Fitting a nanobody to a DUF5333 protein

How do you bind a surface that is both greasy and charged? Our site, on a DUF5333 domain-containing protein from Rhodobacterales, is largely helical and sets leucines beside aspartates and lysines. Covering hydrocarbon is generally favorable, but taking water from a charge has a cost.

Here is the target: MTLRPLCLTLAALLTSAPAFADLKDERRISEGLITVGIAYEISEVCPDISARKIRGLRYLLALKSAASGLGYSSDEIDAYIDDDVEKDRLEVIARQRLAALGARKGDVAAHCAVGRAQVAQDTQVGRLLNPR

And here is our starting nanobody: EVQLVESGGGLVQPGGSLRLSCTTSTSLAFILRMGWYRQAPGKQRELVASISSRGSTDYADSMKGRFTISRDNARNTVFLEMNNLTTEDTAVYYCNAKLFSFPSFNTDYWGQGTQVTVSS

Every structure, and every gain, loss or tie, is a computational estimate rather than a measurement. Numbering runs sequentially along each chain, not by an antibody scheme. Each trial alters the best binder so far, the incumbent.

We begin with Pro103→Lys + Asn106→Thr in CDR3. The proline rests on target Tyr40, and the asparagine hydrogen-bonds to target Ile81, Asp84 and Lys87. The pair is predicted to leave the nanobody binding far less tightly, so we keep the original. The variant cannot be placed reliably, leaving no contacts to show which substitution is responsible.

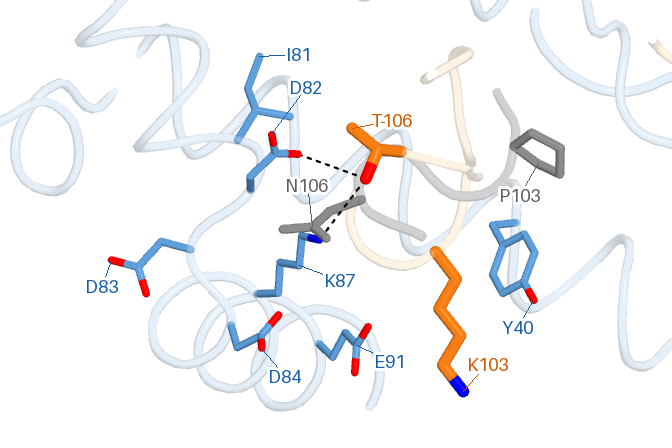
Pro103→Lys + Asn106→Thr near target Tyr40, Ile81, Asp84 and Lys87, with old side chains gray, new ones orange and target residues blue. Each close-up shows one of several predicted models, with close polar atoms joined by dashes; the text goes by what most predictions agree on, which may be fewer bonds.

Next comes Arg54→Gly + Phe100→Leu. The CDR2 arginine forms a salt bridge with target Asp75, while the CDR3 phenylalanine lies against target Leu60, Leu61, Lys64 and Ile81. This variant is expected to bind more strongly, and it becomes the incumbent. Leu100 keeps those neighbors and adds target Leu57, while binder Ser52 and the Gly54 backbone hydrogen-bond to Asp75. A branched side chain may suit the leucine patch, though either substitution could be responsible.

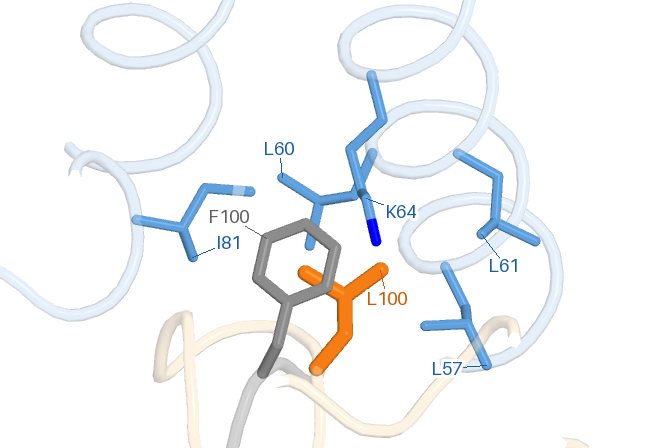
Phe100→Leu among target Leu57, Leu60, Leu61, Lys64 and Ile81.

Let's talk about Ser52→Ala + Phe102→Leu. The serine bonds to target Asp75, and the CDR3 phenylalanine occupies a pocket that includes target Val36, Ala51, Gly56 and Leu128. The pair is predicted to hurt binding badly and is dropped. No dependable arrangement emerges, so a lost hydroxyl and an underfilled pocket are only candidate explanations.

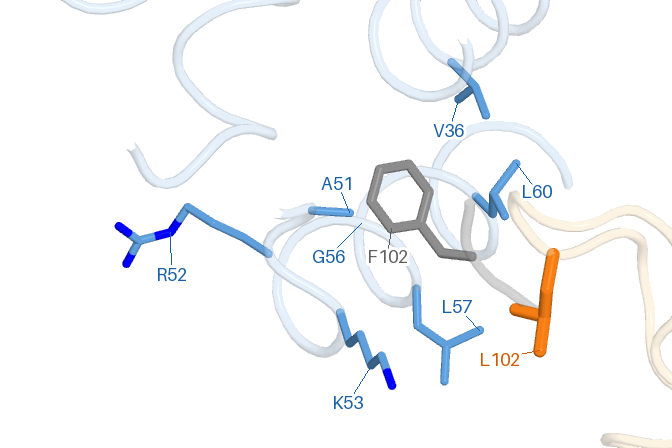
Phe102→Leu, superimposed on the earlier pose, near target Val36, Ala51, Gly56 and Leu60.

Ser104→Tyr enlarges a CDR3 residue that only grazes target Lys87. With it present, the binder's hold is expected to loosen, and serine stays. The tyrosine reaches target Tyr40 and Lys87, but contacts with target Leu61, Asp75 and Lys53 are lost elsewhere. Accommodating the ring may disturb the rest of the interface.

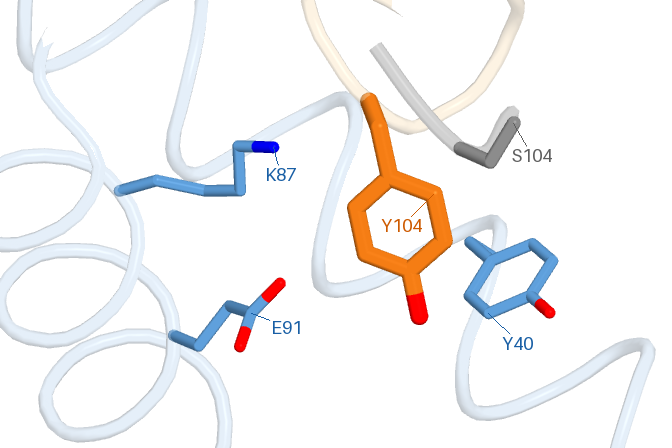
Ser104→Tyr beside target Tyr40, Lys87 and Glu91.

Now take Phe30→Tyr + Asn106→Thr. The CDR1 phenylalanine covers target Leu57 and Leu61, and the asparagine by now only brushes target Ile81, Asp82 and Lys87. The pair is predicted to leave the nanobody binding more tightly, and we keep both. Tyr30 covers the same leucines, while Thr106 settles against Ile81 and Asp82 and hydrogen-bonds to Asp82 and Lys87. The contacts point toward threonine, although its effect is not isolated.

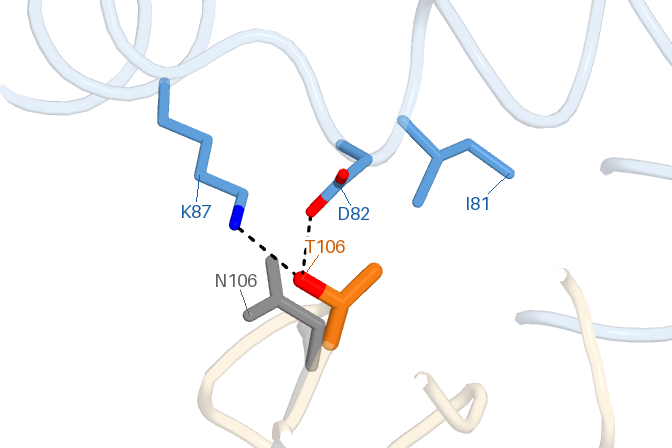
Asn106→Thr beside target Ile81, Asp82 and Lys87.

In Ser104→Trp + Phe105→Met, the serine skims target Lys87, and the phenylalanine meets target Leu33, Val36, Leu60 and Lys87. The variant is predicted to bind more weakly than the incumbent, which stands. Tryptophan takes over much of the phenylalanine's surface, leaving methionine hardly in contact. Apparently a ring supplied from next door is an imperfect replacement.

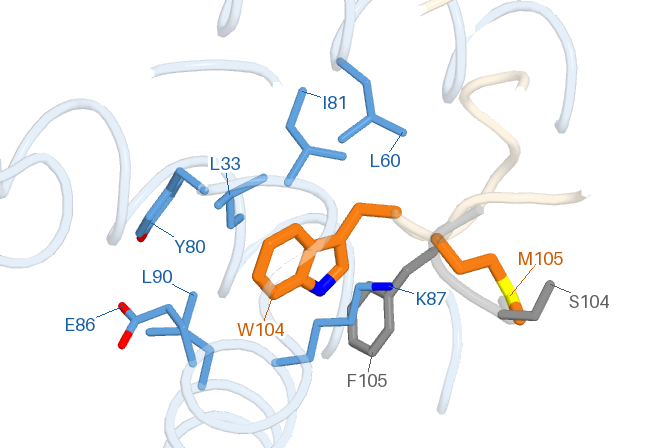
Ser104→Trp + Phe105→Met near target Leu33, Leu60, Ile81 and Lys87, with the old binder superimposed on the new pose.

Let's turn to Leu32→Asn in CDR1, where leucine leans on target Asp78. It is predicted to hurt binding severely and is rejected. Asparagine still touches Asp78, but binder Lys98 loses its salt bridge to target Asp82. That indirect loss may contribute, though it hardly explains so large a drop.

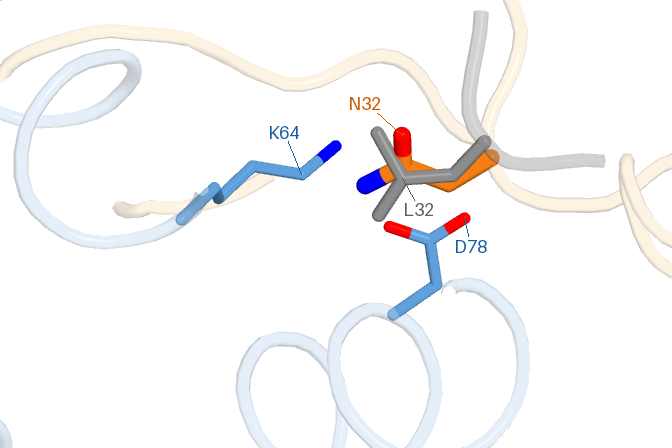
Leu32→Asn near target Lys64 and Asp78.

Pro103→Lys now comes alone, replacing the proline against target Tyr40. Provided lysine is present, the modelled hold tightens, giving a new incumbent. Lysine keeps that contact, binder Phe102 gains target Ala39 and Tyr40 while leaving Leu60, and the binder's Ser104 backbone bonds to target Lys87. Removing proline's constraint may let the loop settle. Both substitutions from the first trial are now aboard, so their effect seems to depend on the surrounding sequence.

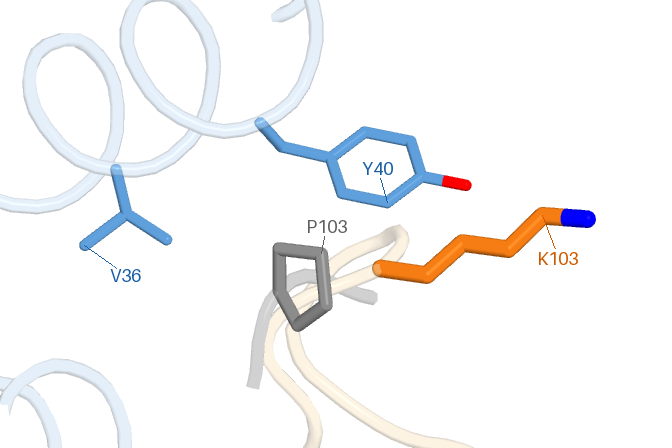
Pro103→Lys beside target Val36 and Tyr40.

On this background we revisit Leu32→Asn, with leucine still against target Asp78. It is expected to leave the nanobody binding less tightly, so leucine remains. The asparagine hydrogen-bonds to target Lys64, and binder Arg33 gains a salt bridge to target Asp75. These additions may not repay the cost of stripping water from an amide.

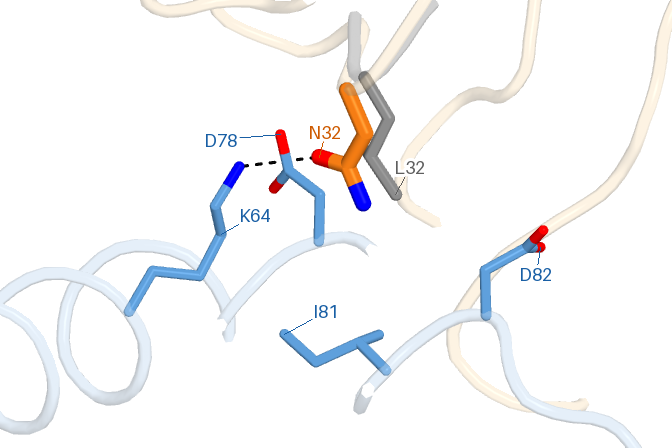
Leu32→Asn among target Lys64, Asp78, Ile81 and Asp82.

Leu32→Asn + Ser52→Asn changes that same leucine along with the serine bonded to target Asp75. This variant is expected to bind on par with the incumbent, which keeps its place. Asn32 again bonds to target Lys64, and Asn52 reaches target Ser74 as well as Asp75. Comparison with the previous trial suggests that Asn52 offsets the cost of Asn32.

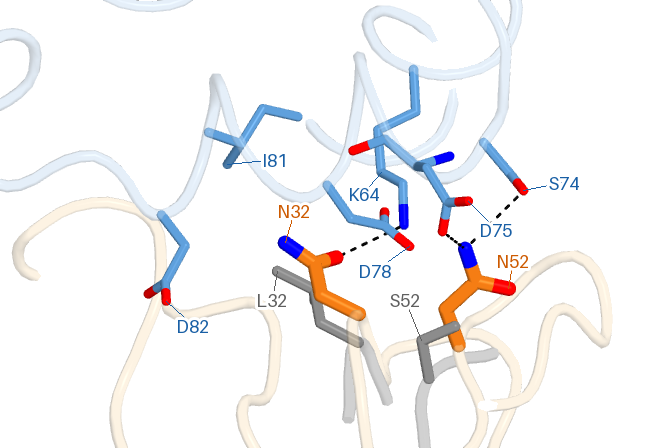
Leu32→Asn + Ser52→Asn near target Lys64, Ser74, Asp75 and Asp78.

Let's consider Met34→Gly + Ser52→Asn. The CDR1 methionine has no lasting contact with the target, and the serine bonds to target Asp75. The pair is predicted to help binding, and both are carried forward. Asn52 bonds to Asp75, binder Ser56 lets go of it, and Gly34 stays uninvolved. The contacts explain little, and although asparagine looked useful a moment ago, glycine may also contribute.

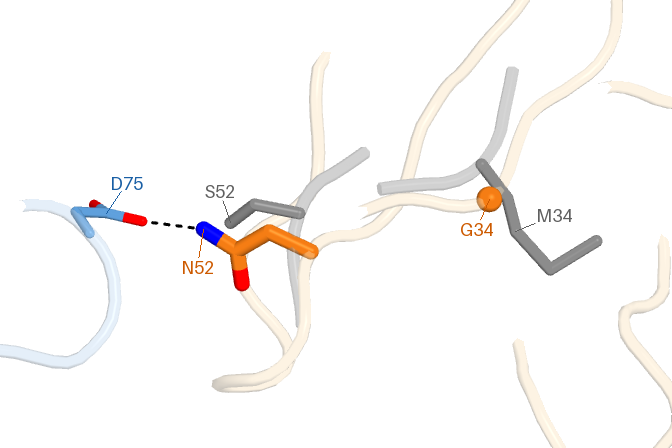
Met34→Gly + Ser52→Asn with target Asp75.

Ala29→Gly + Thr106→Ser removes a methyl group at each position. The CDR1 alanine just brushes target Leu61, while the threonine engages target Ile81, Asp82 and Lys87. With both substitutions present, the hold is expected to loosen greatly, and neither is kept. Gly29 makes no persistent contact, and Ser106 retains only Lys87. Threonine's methyl may seat its hydroxyl, though glycine could also unsettle CDR1.

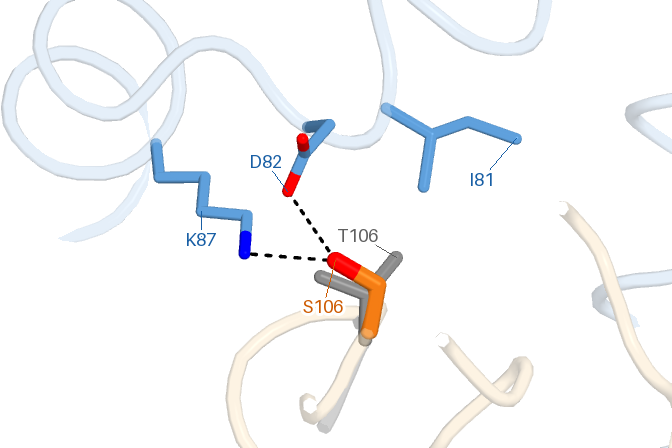
Thr106→Ser beside target Ile81, Asp82 and Lys87.

Thr106→Arg changes only that threonine, with its hydrogen bonds to target Asp82 and Lys87. It is predicted to leave the nanobody binding far less tightly, so threonine stays. Arginine scarcely reaches Lys87 and forms no salt bridge with Asp82, and the binder shifts position. The spot seems too confined for a long side chain, despite the nearby acid.

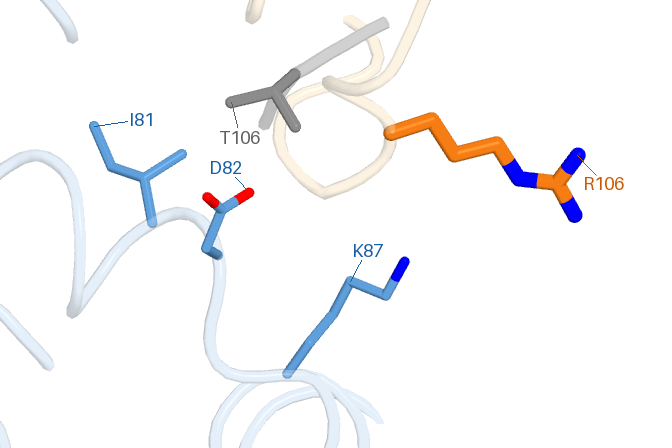
Thr106→Arg near target Ile81, Asp82 and Lys87.

Next is Ser53→Arg + Lys98→His. The CDR2 serine hydrogen-bonds to target Asp78, and the CDR3 lysine pairs with target Asp82. The variant is predicted to show much weaker binding than the incumbent and is set aside. Arginine merely grazes target Leu61, while histidine offers Asp82 a hydrogen bond in place of a salt bridge. Either aspartate's poorer partnership could account for the result.

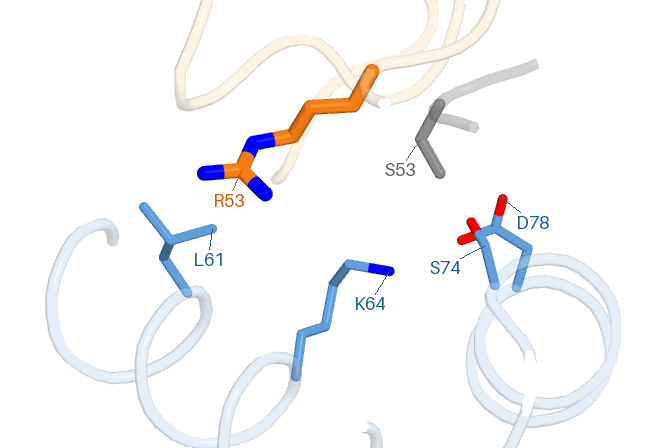
Ser53→Arg near target Leu61, Lys64, Ser74 and Asp78.

Let's look at Leu100→Phe + Phe102→Tyr. The leucine touches target Leu60, Leu61 and Lys64, and the phenylalanine fills the pocket around target Val36. The pair is predicted to hurt binding greatly, and the incumbent stands. Phe100 adds target Ile81, while Tyr102 bonds to the target's Leu128 backbone but loses target Ala39, Arg52 and Lys53. The pocket may accommodate a hydroxyl poorly, though restoring Phe100 could share the blame.

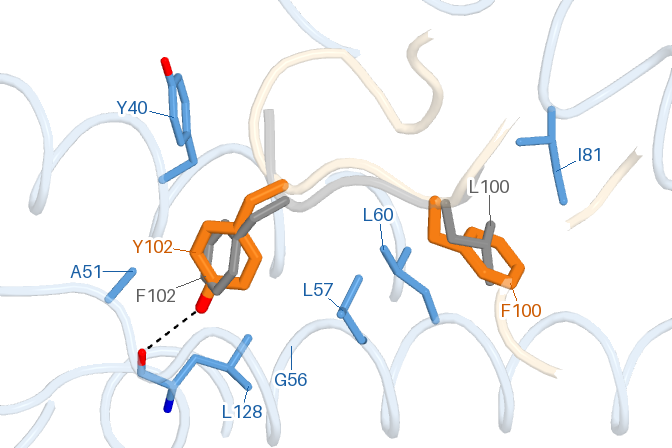
Leu100→Phe + Phe102→Tyr among target Tyr40, Ala51, Leu60, Ile81 and Leu128.

Phe105→Trp + Thr106→Tyr enlarges neighboring residues. The phenylalanine contacts target Leu33, Val36, Lys87 and Leu90, and the threonine bonds to target Asp82 and Lys87. Provided both substitutions are present, the computed hold loosens sharply, so neither survives. Tryptophan trades Val36 and Leu90 for target Tyr80 and Ile81, and Tyr106 touches Ile81 without threonine's hydrogen bonds. Crowding is a plausible cause.

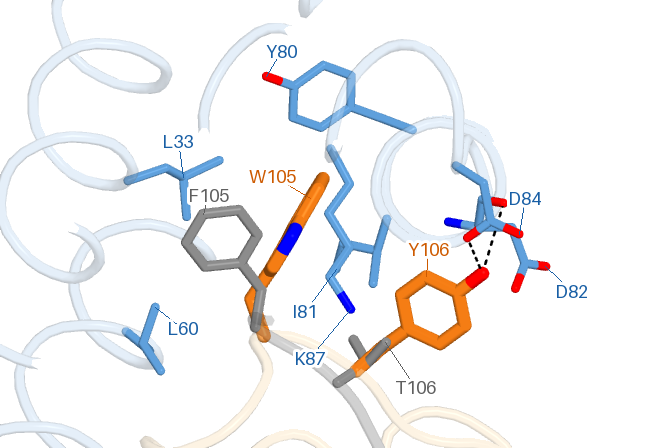
Phe105→Trp + Thr106→Tyr near target Leu33, Tyr80, Ile81, Asp82 and Lys87.

The best design overall therefore carries Phe30→Tyr + Met34→Gly + Ser52→Asn + Arg54→Gly + Phe100→Leu + Pro103→Lys + Asn106→Thr. Its interface is modelled with confidence, and it is predicted to bind far better than the starting nanobody.

Here is its sequence: EVQLVESGGGLVQPGGSLRLSCTTSTSLAYILRGGWYRQAPGKQRELVASINSGGSTDYADSMKGRFTISRDNARNTVFLEMNNLTTEDTAVYYCNAKLLSFKSFTTDYWGQGTQVTVSS

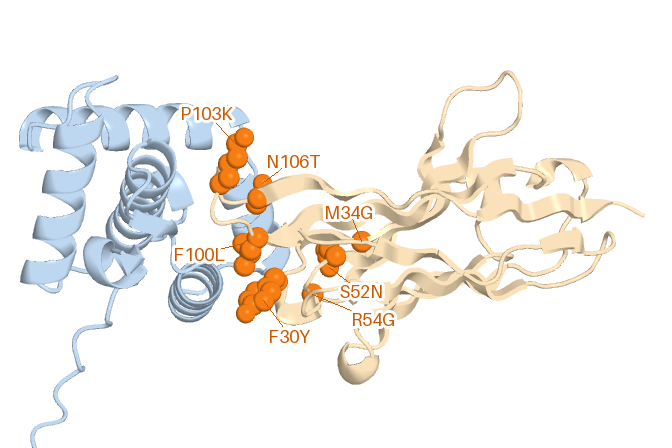
The whole final complex, with the target pale blue, the binder pale orange and side chains that differ from the start as orange spheres.

So what does this target want? The predictions favor a hydrophobic center supplied by CDR3: Phe102 in the pocket lined by target Val36, Ala51 and Leu128, Phe105 against target Leu33 and Leu90, and Leu100 on target Leu60 and Leu61. Alongside, they favor a ring at binder position 30 over the target's leucines, leucine over asparagine at 32, and, in the improved background, lysine over proline at 103.

For the target's charges, they favor closely fitted polar partners: binder Asn52 for Asp75, Ser53 for Asp78, Lys98 for Asp82, and compact Thr106 for Asp82 and Lys87. They discourage large rings at 104 and bulk at 106, and, on the evidence of paired substitutions only, replacing Phe102 or Phe105. On this surface, neither an extra hydrogen bond nor an arginine near an acid reliably improves predicted binding, so preserve the fit of the surrounding residues first.